User: The target is a DUF4178 domain-containing protein.

Target sequence: MNINPKNGVGELLFGMQQQHVVAVYGKPSKQFKDEDQNVVYLYNQHKMRLTFYDDEEFRLGYIVVSDPETTLFDKKVIGRNPKEIQGELPQKAYKTWEVVEEDGVVSYFNEDNWLMLIAEFDEIVKVEVGAIFNNNDEFDWKFSG

Starting antibody Fv, numbered sequentially along each chain: VH: QVQLQESGPGLVKPSETLSLTCTVSGFSVRRLNVHWVRQAPGKGLEWLGVIWFRGLTVYNTPFTSRLTISVDTSKNQFSLKLSSVTAADTAVYYCARQRGSALGHWGQGTLVTVSS VL: EIVLTQSPDFQSVTPKEKVTITCRASQSVGFNLHWYQQKPDQSPKLLIKHADELESGIPSRFSGSGSGTDFTLTINSLEAEDAATYYCQQSQYIPYTFGQGTKLEIK

Backbone model:
């Protein structure tokens, strides 16, 4: 399953609603609401977490993946060194990485593509990707129906 | 369009805590990375820190013991607290929303004077 | 900490002329160099991000170039409204830092 920054993951597109995702993967293993009233789906078989934004008509806006078979630009990323992966990405499109460390977890964030590499002991354990904004400060939804 | 507006007291006594808010309109704060920057009168710009959309904060090194940046999603506001202020903390304080790795939308700024 | 040095500190310029402002970083910042305009009693305004990306709503007479340590802001045909102080800023390394500023005035 490939991460497509700005667009989604695999067959999932940012902007899909719950029924569109269920048509692709069936019922989630678990669903609940987070502190911000967003709907969260867990797919244990795919090792994915999906967040549907309450204030955006429950459109899919955020995806967390941790499956070792996950790819980014045709490269497996889980278990690899985050700086090594950063060096293998398109350099102009992935120019900046903000880095935050908290309690042994290091987060590497590229805001232009809303892409986060989460590492423990210098190994990527999960990747987070979110919908980006257009020039009008609105989500650039990719799903059209 | 996103608009940011700083507010707080204009005068703070030395050794006290400077407390500012940044009110956001036109967009939800829980999806913004917001920076605080200050400018002493007649001087250049100084970056203070950032709060990421997930609530993680990074502070400029000299401020790590005195500065707290936070968010209140129910009020659509960011906050800055700077403790133990001195005259050197007199400045116009700005909040700014990140676009790319740059500071794309700035508030109008609020002057804080530290004086006895 | 990355020091950004702008040149010149001050320049008095004639309308319709080309203006060039430089920014030199103490070590490479890649493309993570941005330009701001600040008029008196106003907040800074982003002109150029990532060295050469013109922000929406900014006149096309403004352009940016460079990478690494040497960057340039160009105003190809100066207008009276361009009188302001210009700052470069890097975002490659924490803490983010600004240049000292370049003040432009109209002759």
């Amino acid at each position: 399953m490939n991460i497509n920054p700005k667009n989604g993951v695999g067959e999932l597109l940012f902007g899909m609603q719950q029924q569109h995702v269920v048509a692709v993967y069936g019922k989630p293993s678990k669903q609940f609401k987070d502190e911000d009233q967003n709907v969260v789906y867990l797919y244990n078989q795919h090792k994915m977490r999906l967040t549907f934004y309450d204030d955006e008509e429950f459109r899919l806006g955020y995806i967390v993946v941790s499956d070792p078979e996950t790819t980014l630009f045709d490269k497996k990323v889980i278990g690899r060194n985050p700086k090594e992966i950063q060096g293998e990405l398109p350099q102009k499109a992935y120019k900046t990485w903000e880095v935050v460390e908290e309690d042994g977890v290091v987060s590497y964030f590229n805001e232009d593509n809303w892409l986060m590499l989460i590492a423990e002991f210098d190994e990527i354990v999960k990747v987070e990707v979110g919908a980006i904004f257009n020039n009008n400060d609105e989500f650039d939804w990719k799903f059209s129906g | 369009q996103v608009q940011l507006q700083e507010s707080g007291p204009g005068l703070v006594k030395p050794s006290e805590t400077l407390s500012l808010t940044c009110t956001v309109s036109g967009f939800s704060v829980r999806r913004l990375n917001v920076h605080w920057v200050r400018q002493a009168p007649g001087k250049g710009l100084e970056w203070l820190g950032v709060i990421w959309f997930r609530g993680l904060t990074v502070y400029n090194t000299p401020f790590t013991s005195r500065l707290t940046i936070s968010v209140d999603t129910s009020k659509n506001q960011f906050s800055l607290k700077l403790s133990s202020v001195t005259a050197a903390d007199t400045a116009v304080y700005y909040c700014a929303r990140q676009r790319g790795s740059a500071l794309g939308h700035w508030g109008q700024g609020t002057l804080v004077t530290v004086s006895s | 900490e990355i020091v950004l040095t702008q040149s010149p500190d001050f320049q008095s310029v004639t309308p319709k002329e080309k203006v060039t402002i430089t920014c030199r970083a103490s070590q490479s910042v890649g493309f993570n160099l941005h330009w701001y305009q600040q008029k008196p009693d106003q907040s800074p305004k982003l002109l150029i991000k990532h060295a050469d990306e013109l922000e929406s709503g900014i006149p096309s007479r403004f352009s940016g170039s460079g990478s690494g340590t040497d960057f340039t802001l160009t105003i190809n045909s100066l207008e009276a409204e361009d009188a302001a102080t210009y700052y470069c800023q890097q975002s490659q390394y924490i803490p983010y830092t600004f240049g000292q500023g370049t003040k432009l005035e109209i002759k």

All structures and binding outcomes here are computed predictions, not measurements.

In round one, what does swapping the binder's L:Phe31 to Tyr do to binding? The phenylalanine rests against target Lys95.

Reply: Predicted binding is essentially unchanged, so the parent sequence, the best design so far, stays. Tyrosine also rests on Lys95, and its hydroxyl apparently adds little.

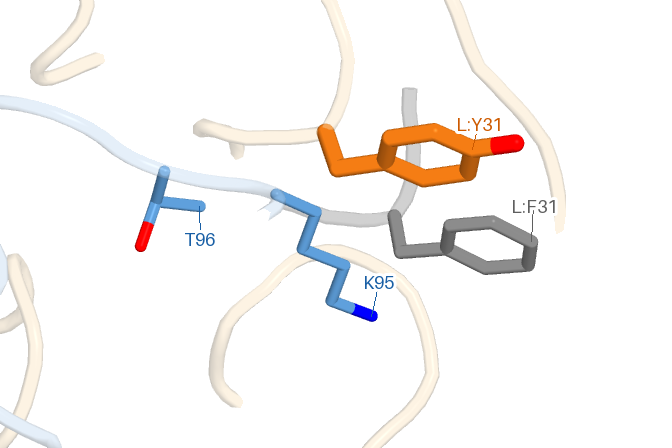
L:Phe31 (gray) to Tyr (orange), with target Lys95 and Thr96 in blue. These views use one predicted model apiece and draw its polar contacts as dashes; some don't hold up in repeat predictions, and the text doesn't count them.

User: What happens with H:Phe27 to Val plus H:Arg30 to Lys? The phenylalanine touches target Phe133 and Asp137, and the arginine forms salt bridges with Asp36 and Asp55.

Reply: Binding probably stays level, and neither swap is kept. Valine retains target Phe133 and lysine still pairs with Asp55, suggesting the lost contacts are dispensable.

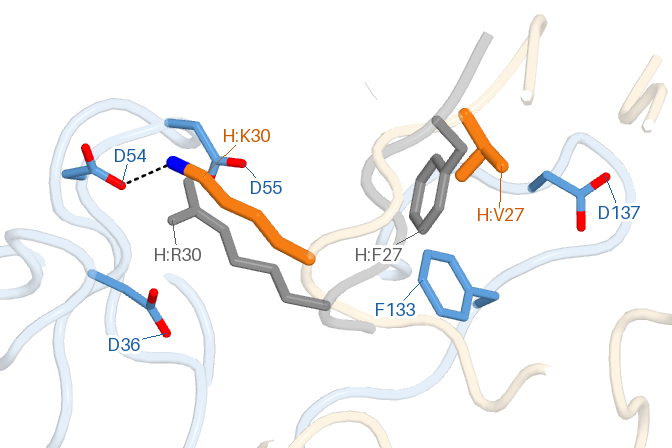
H:Phe27 to Val and H:Arg30 to Lys, with target Asp36, Asp55, Phe133 and Asp137.

User: Would combining H:Arg30 to Tyr, H:Arg99 to Thr, L:His50 to Asn and L:Ser91 to Glu loosen the hold? H:Arg30 pairs with target Asp36 and Asp55, and H:Arg99 with Asp137. The histidine contacts Lys95, while the serine has no steady partner.

Reply: Yes, the predicted hold loosens greatly, and the swaps are dropped. No reliable bound arrangement emerges, so the new contacts are unknown. Removing positive charges and adding a negative one plausibly suits this acidic surface poorly, but no single swap can be blamed.

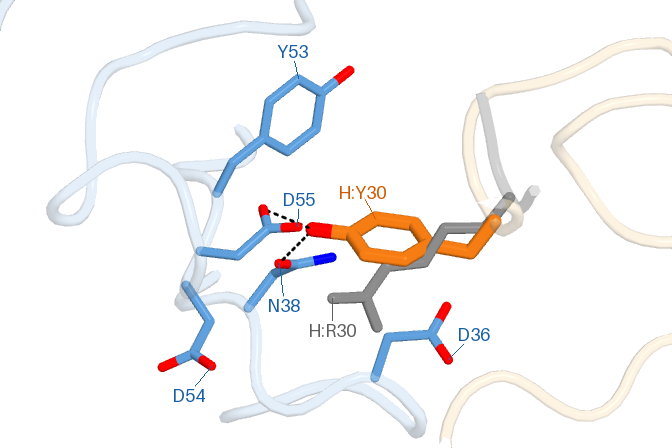
H:Arg30 to Tyr, with target Asp36, Asp54 and Asp55.

User: What consequence do H:Ser28 to Leu and H:Phe53 to Tyr have? The serine grazes target Asp55, and the phenylalanine nestles against Tyr62, Phe109, Trp114 and Met116.

Reply: Hardly any is predicted, so the parent sequence stands. Leucine lies against target Asp55, while tyrosine keeps the hydrophobic contacts and hydrogen-bonds to Tyr62. That bond may only repay the cost of taking the hydroxyl out of water.

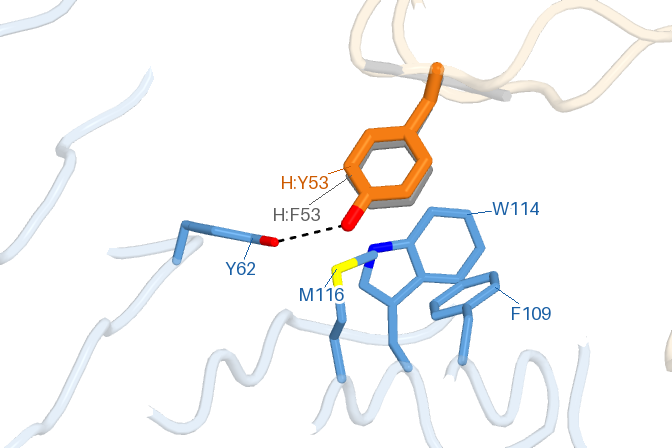
H:Phe53 to Tyr, with target Tyr62, Phe109, Trp114 and Met116.

User: What happens when the binder carries H:Arg31 to His? The arginine lies against target Tyr53 and Phe139 and forms a salt bridge with Asp55.

Reply: Predicted binding improves greatly, making this the parent sequence. Histidine keeps both aromatic neighbours, adds target Phe133 and hydrogen-bonds to Asp55. Nearby, H:Ser28 gains a hydrogen bond to Asp55, and H:Arg30 settles against that aspartate while losing its Asp36 salt bridge. A compact polar ring seems to fit this aromatic patch better than a long charged chain.

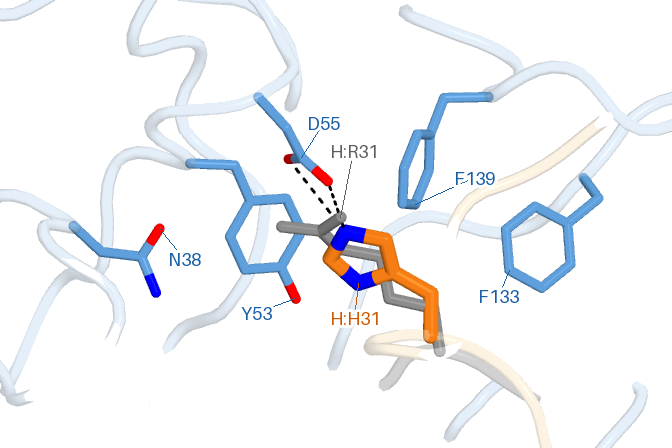
H:Arg31 to His, with target Tyr53, Asp55, Phe133 and Phe139.

User: Would you expect H:Arg30 to Lys with H:Val58 to Phe to loosen the hold? The arginine now contacts target Asp36 and Asp55, and the valine touches Val100.

Reply: No, the modelled hold tightens, and both swaps are kept. Lysine preserves the bond to target Asp36's backbone and pairs with Asp54 instead of Asp55. Phenylalanine sits on Val100, which H:Leu56 leaves. H:Gln98 and H:Arg99 gain hydrogen bonds to Glu111 and the Phe133 backbone, respectively. The larger ring may cover Val100 better, though neither swap is tested alone.

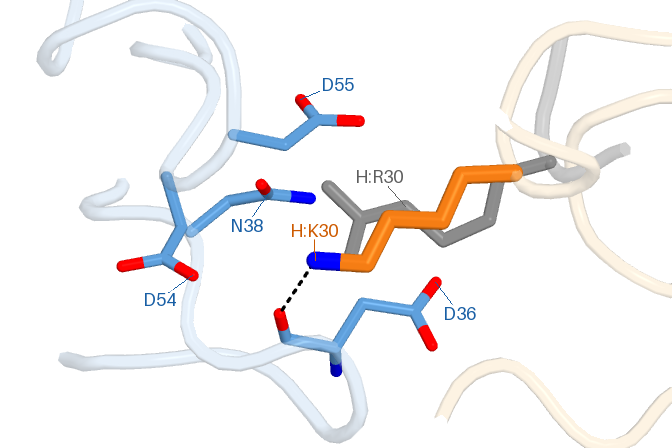
H:Arg30 to Lys, with target Asp36, Asn38, Asp54 and Asp55.

User: What does L:Phe31 to Tyr do in this parent sequence, where the phenylalanine still touches target Lys95?

Reply: Computed binding is about the same, so the swap is left out. Tyrosine makes the same contact, presumably through the ring both residues share.

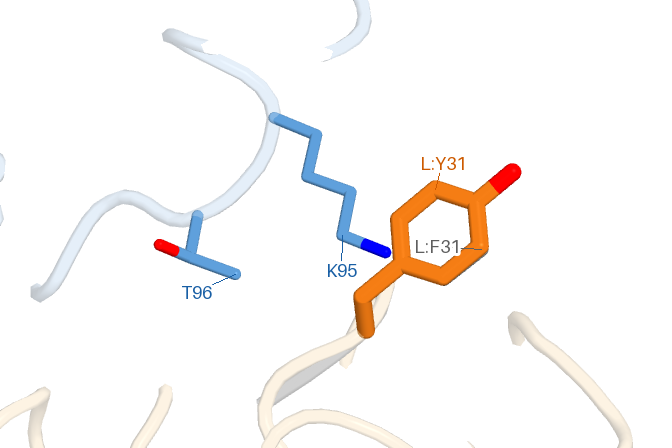
L:Phe31 to Tyr, with target Lys95 and Thr96.

User: What happens with H:Trp52 to Tyr? The tryptophan spans target Val100, Phe109 and Met116.

Reply: Binding probably stays level, and tryptophan remains. Tyrosine keeps target Val100 and hydrogen-bonds to Glu98, but gives up Phe109 and Met116. Elsewhere, H:Phe58 reaches Glu102, while H:Arg99 and H:Ser101 lose hydrogen bonds. The gains and losses may cancel.

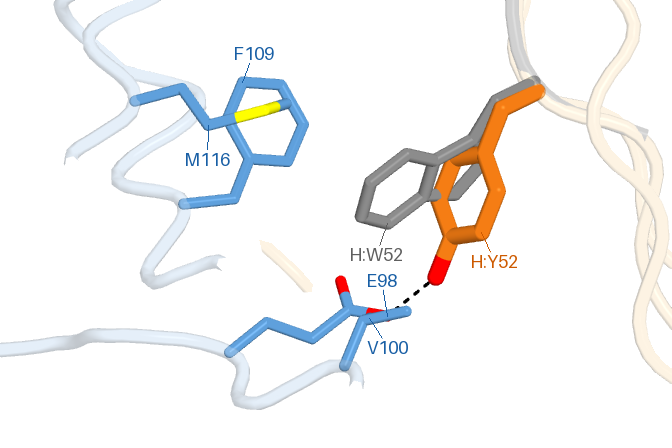
H:Trp52 to Tyr, with target Glu98, Val100, Phe109 and Met116.

User: Would L:Tyr96 to Arg loosen the hold? The tyrosine hydrogen-bonds to target Glu98.

Reply: No, it is predicted to tighten it, and arginine joins the parent sequence. The hydrogen bond becomes a salt bridge with Glu98. Since this is the only swap, matching the glutamate with a positive charge is the likely explanation.

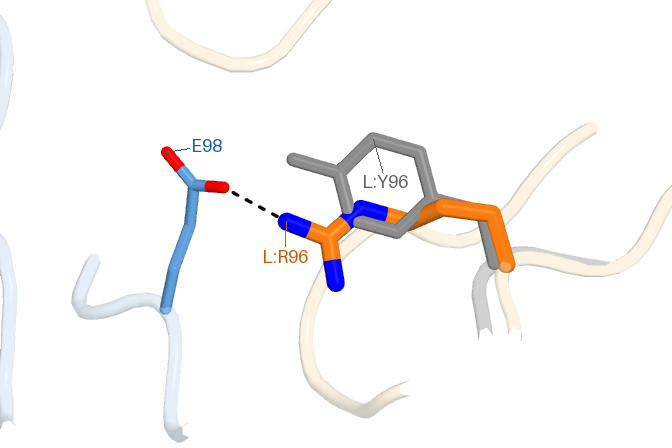
L:Tyr96 to Arg, with target Glu98.

User: What consequence does L:Ile94 to Val have? The isoleucine only brushes target Val99 and Val100.

Reply: Practically none for predicted binding, so isoleucine stays. Valine skims the same residues, and trimming such a marginal contact probably costs little.

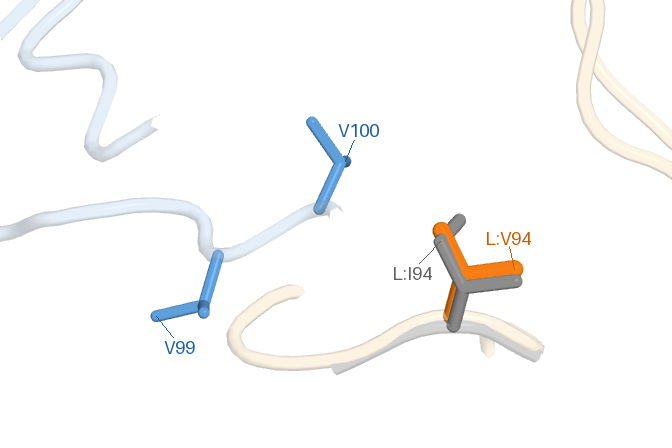
L:Ile94 to Val, with target Val99 and Val100.

User: What happens with H:His31 to Asn plus H:Arg54 to Gly? The histidine contacts target Tyr53, Asp55, Phe133 and Phe139, and the arginine pairs with Glu128.

Reply: Binding is predicted to deteriorate, so neither is kept. Asparagine retains the aromatic neighbours, adds target Trp114 and hydrogen-bonds to Tyr53 and the Ala131 backbone, but loses Asp55. Glycine makes no lasting contact. The cost could come from losing histidine's fit, losing the salt bridge or making the loop more flexible, and this round cannot separate them.

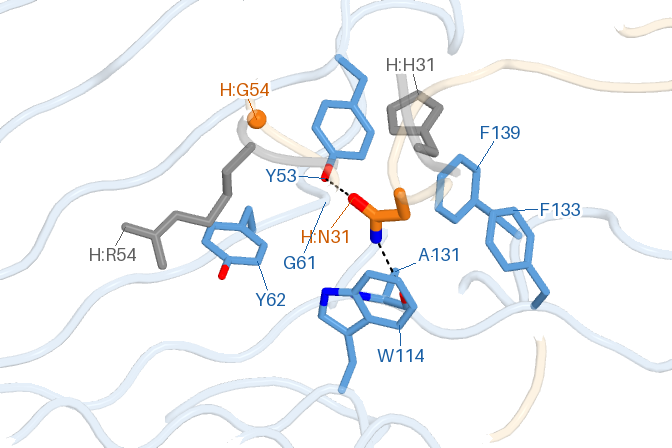
H:His31 to Asn and H:Arg54 to Gly, with target Tyr53, Trp114, Ala131, Phe133 and Phe139.

User: With L:Arg96 in place, would L:Phe31 to Tyr loosen the hold? The phenylalanine's partner remains target Lys95.

Reply: No, the expected hold is about unchanged, and the parent sequence stays. Tyrosine again leans on Lys95 with no evident role for its hydroxyl.

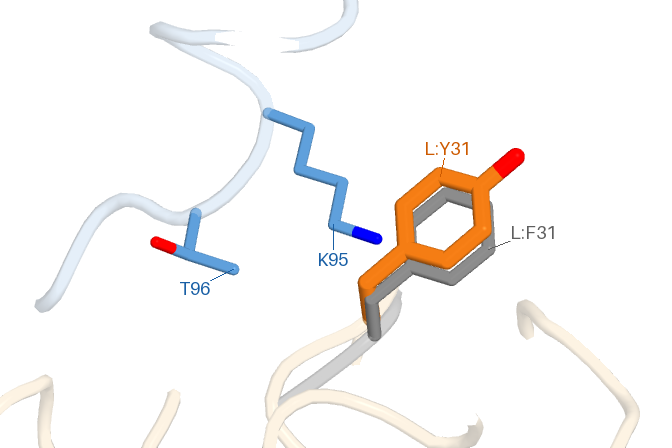
L:Phe31 to Tyr, beside target Lys95 and Thr96.

User: What does H:Gly100 to Ser do to binding? The glycine's backbone hydrogen-bonds to target Glu111.

Reply: Predicted binding barely moves, so glycine remains. Serine keeps that bond and adds one to target Asp112, while L:His50 gains contact with Lys95. These additions do not explain the level result.

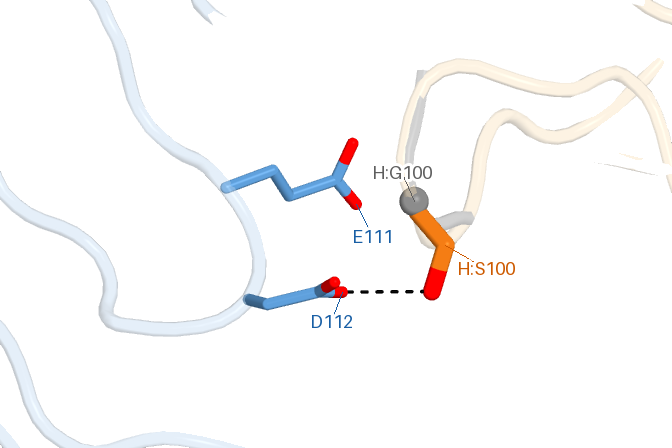
H:Gly100 to Ser, with target Glu111 and Asp112.

User: What happens with H:Leu32 to Ser, H:Arg54 to Asp, H:Leu56 to Arg and L:Phe31 to Tyr together? H:Leu32 has no stable target contact, H:Arg54 pairs with target Glu128, H:Leu56 grazes Glu102, and L:Phe31 touches Lys95.

Reply: Binding is predicted to improve, and all four enter the parent sequence. H:Arg56 hydrogen-bonds to target Ser107, H:Asp54 only brushes Met116, H:Ser32 has no steady partner, and L:Tyr31 stays on Lys95. H:Lys30 gains bonds to Asn38 and Asp55, while H:Phe27 leaves Phe133 and Asp137.

The new polar contacts may help, but no swap can be singled out, and the tyrosine alone is neutral in earlier rounds. The Glu128 salt bridge appears dispensable in this combination.

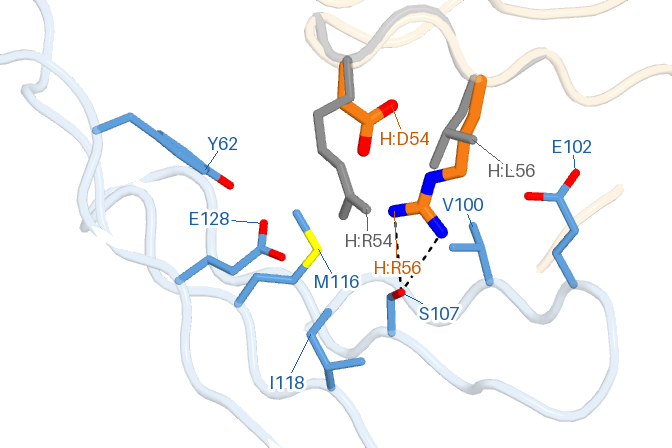
H:Arg54 to Asp and H:Leu56 to Arg, with target Glu102, Ser107, Met116 and Glu128.

User: Which design is best overall, and what does this target want from a binder?

Reply: The best design, predicted to bind far better than the start, is: VH: QVQLQESGPGLVKPSETLSLTCTVSGFSVKHSNVHWVRQAPGKGLEWLGVIWFDGRTFYNTPFTSRLTISVDTSKNQFSLKLSSVTAADTAVYYCARQRGSALGHWGQGTLVTVSS VL: EIVLTQSPDFQSVTPKEKVTITCRASQSVGYNLHWYQQKPDQSPKLLIKHADELESGIPSRFSGSGSGTDFTLTINSLEAEDAATYYCQQSQYIPRTFGQGTKLEIK

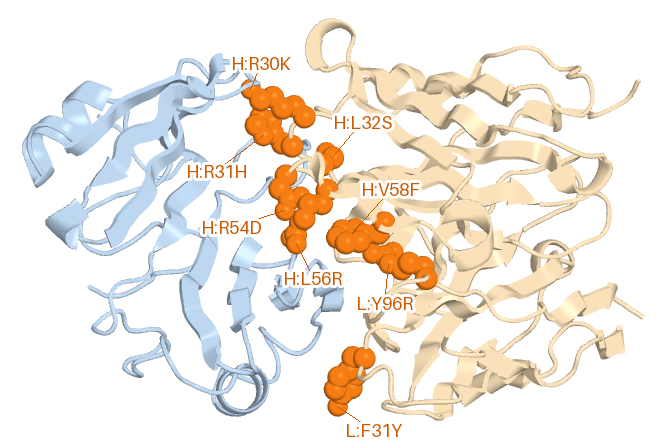
The whole final complex, with the target pale blue, the binder pale orange and side chains that differ from the start as orange spheres.

The predictions favor a compact polar ring, histidine, at H:31, between target Tyr53, Phe139 and Asp55, and a positive arginine at L:96 facing Glu98. These have the clearest support, because each helps as a lone swap.

They also favor designs with aromatic side chains over the target's hydrophobic strands: H:Trp52, H:Phe53 and H:Phe58 together cover Tyr62, Val100, Phe109, Trp114 and Met116. Around them, charges are complementary. H:Lys30 meets target Asp55, H:Arg97 and H:Arg99 meet Asp137, and L:Asp52 and L:Glu53 meet Lys95. H:Lys30 and H:Phe58 are supported only as a pair, and H:Ser32, H:Asp54 and H:Arg56 only within their group.

Tyrosine at L:31 or H:52, valine at L:94 and serine at H:100 offer no predicted advantage alone. The combinations to avoid are those that strip positive charge from H:30 and H:99 while adding an acid, or give up H:His31 while putting glycine at H:54.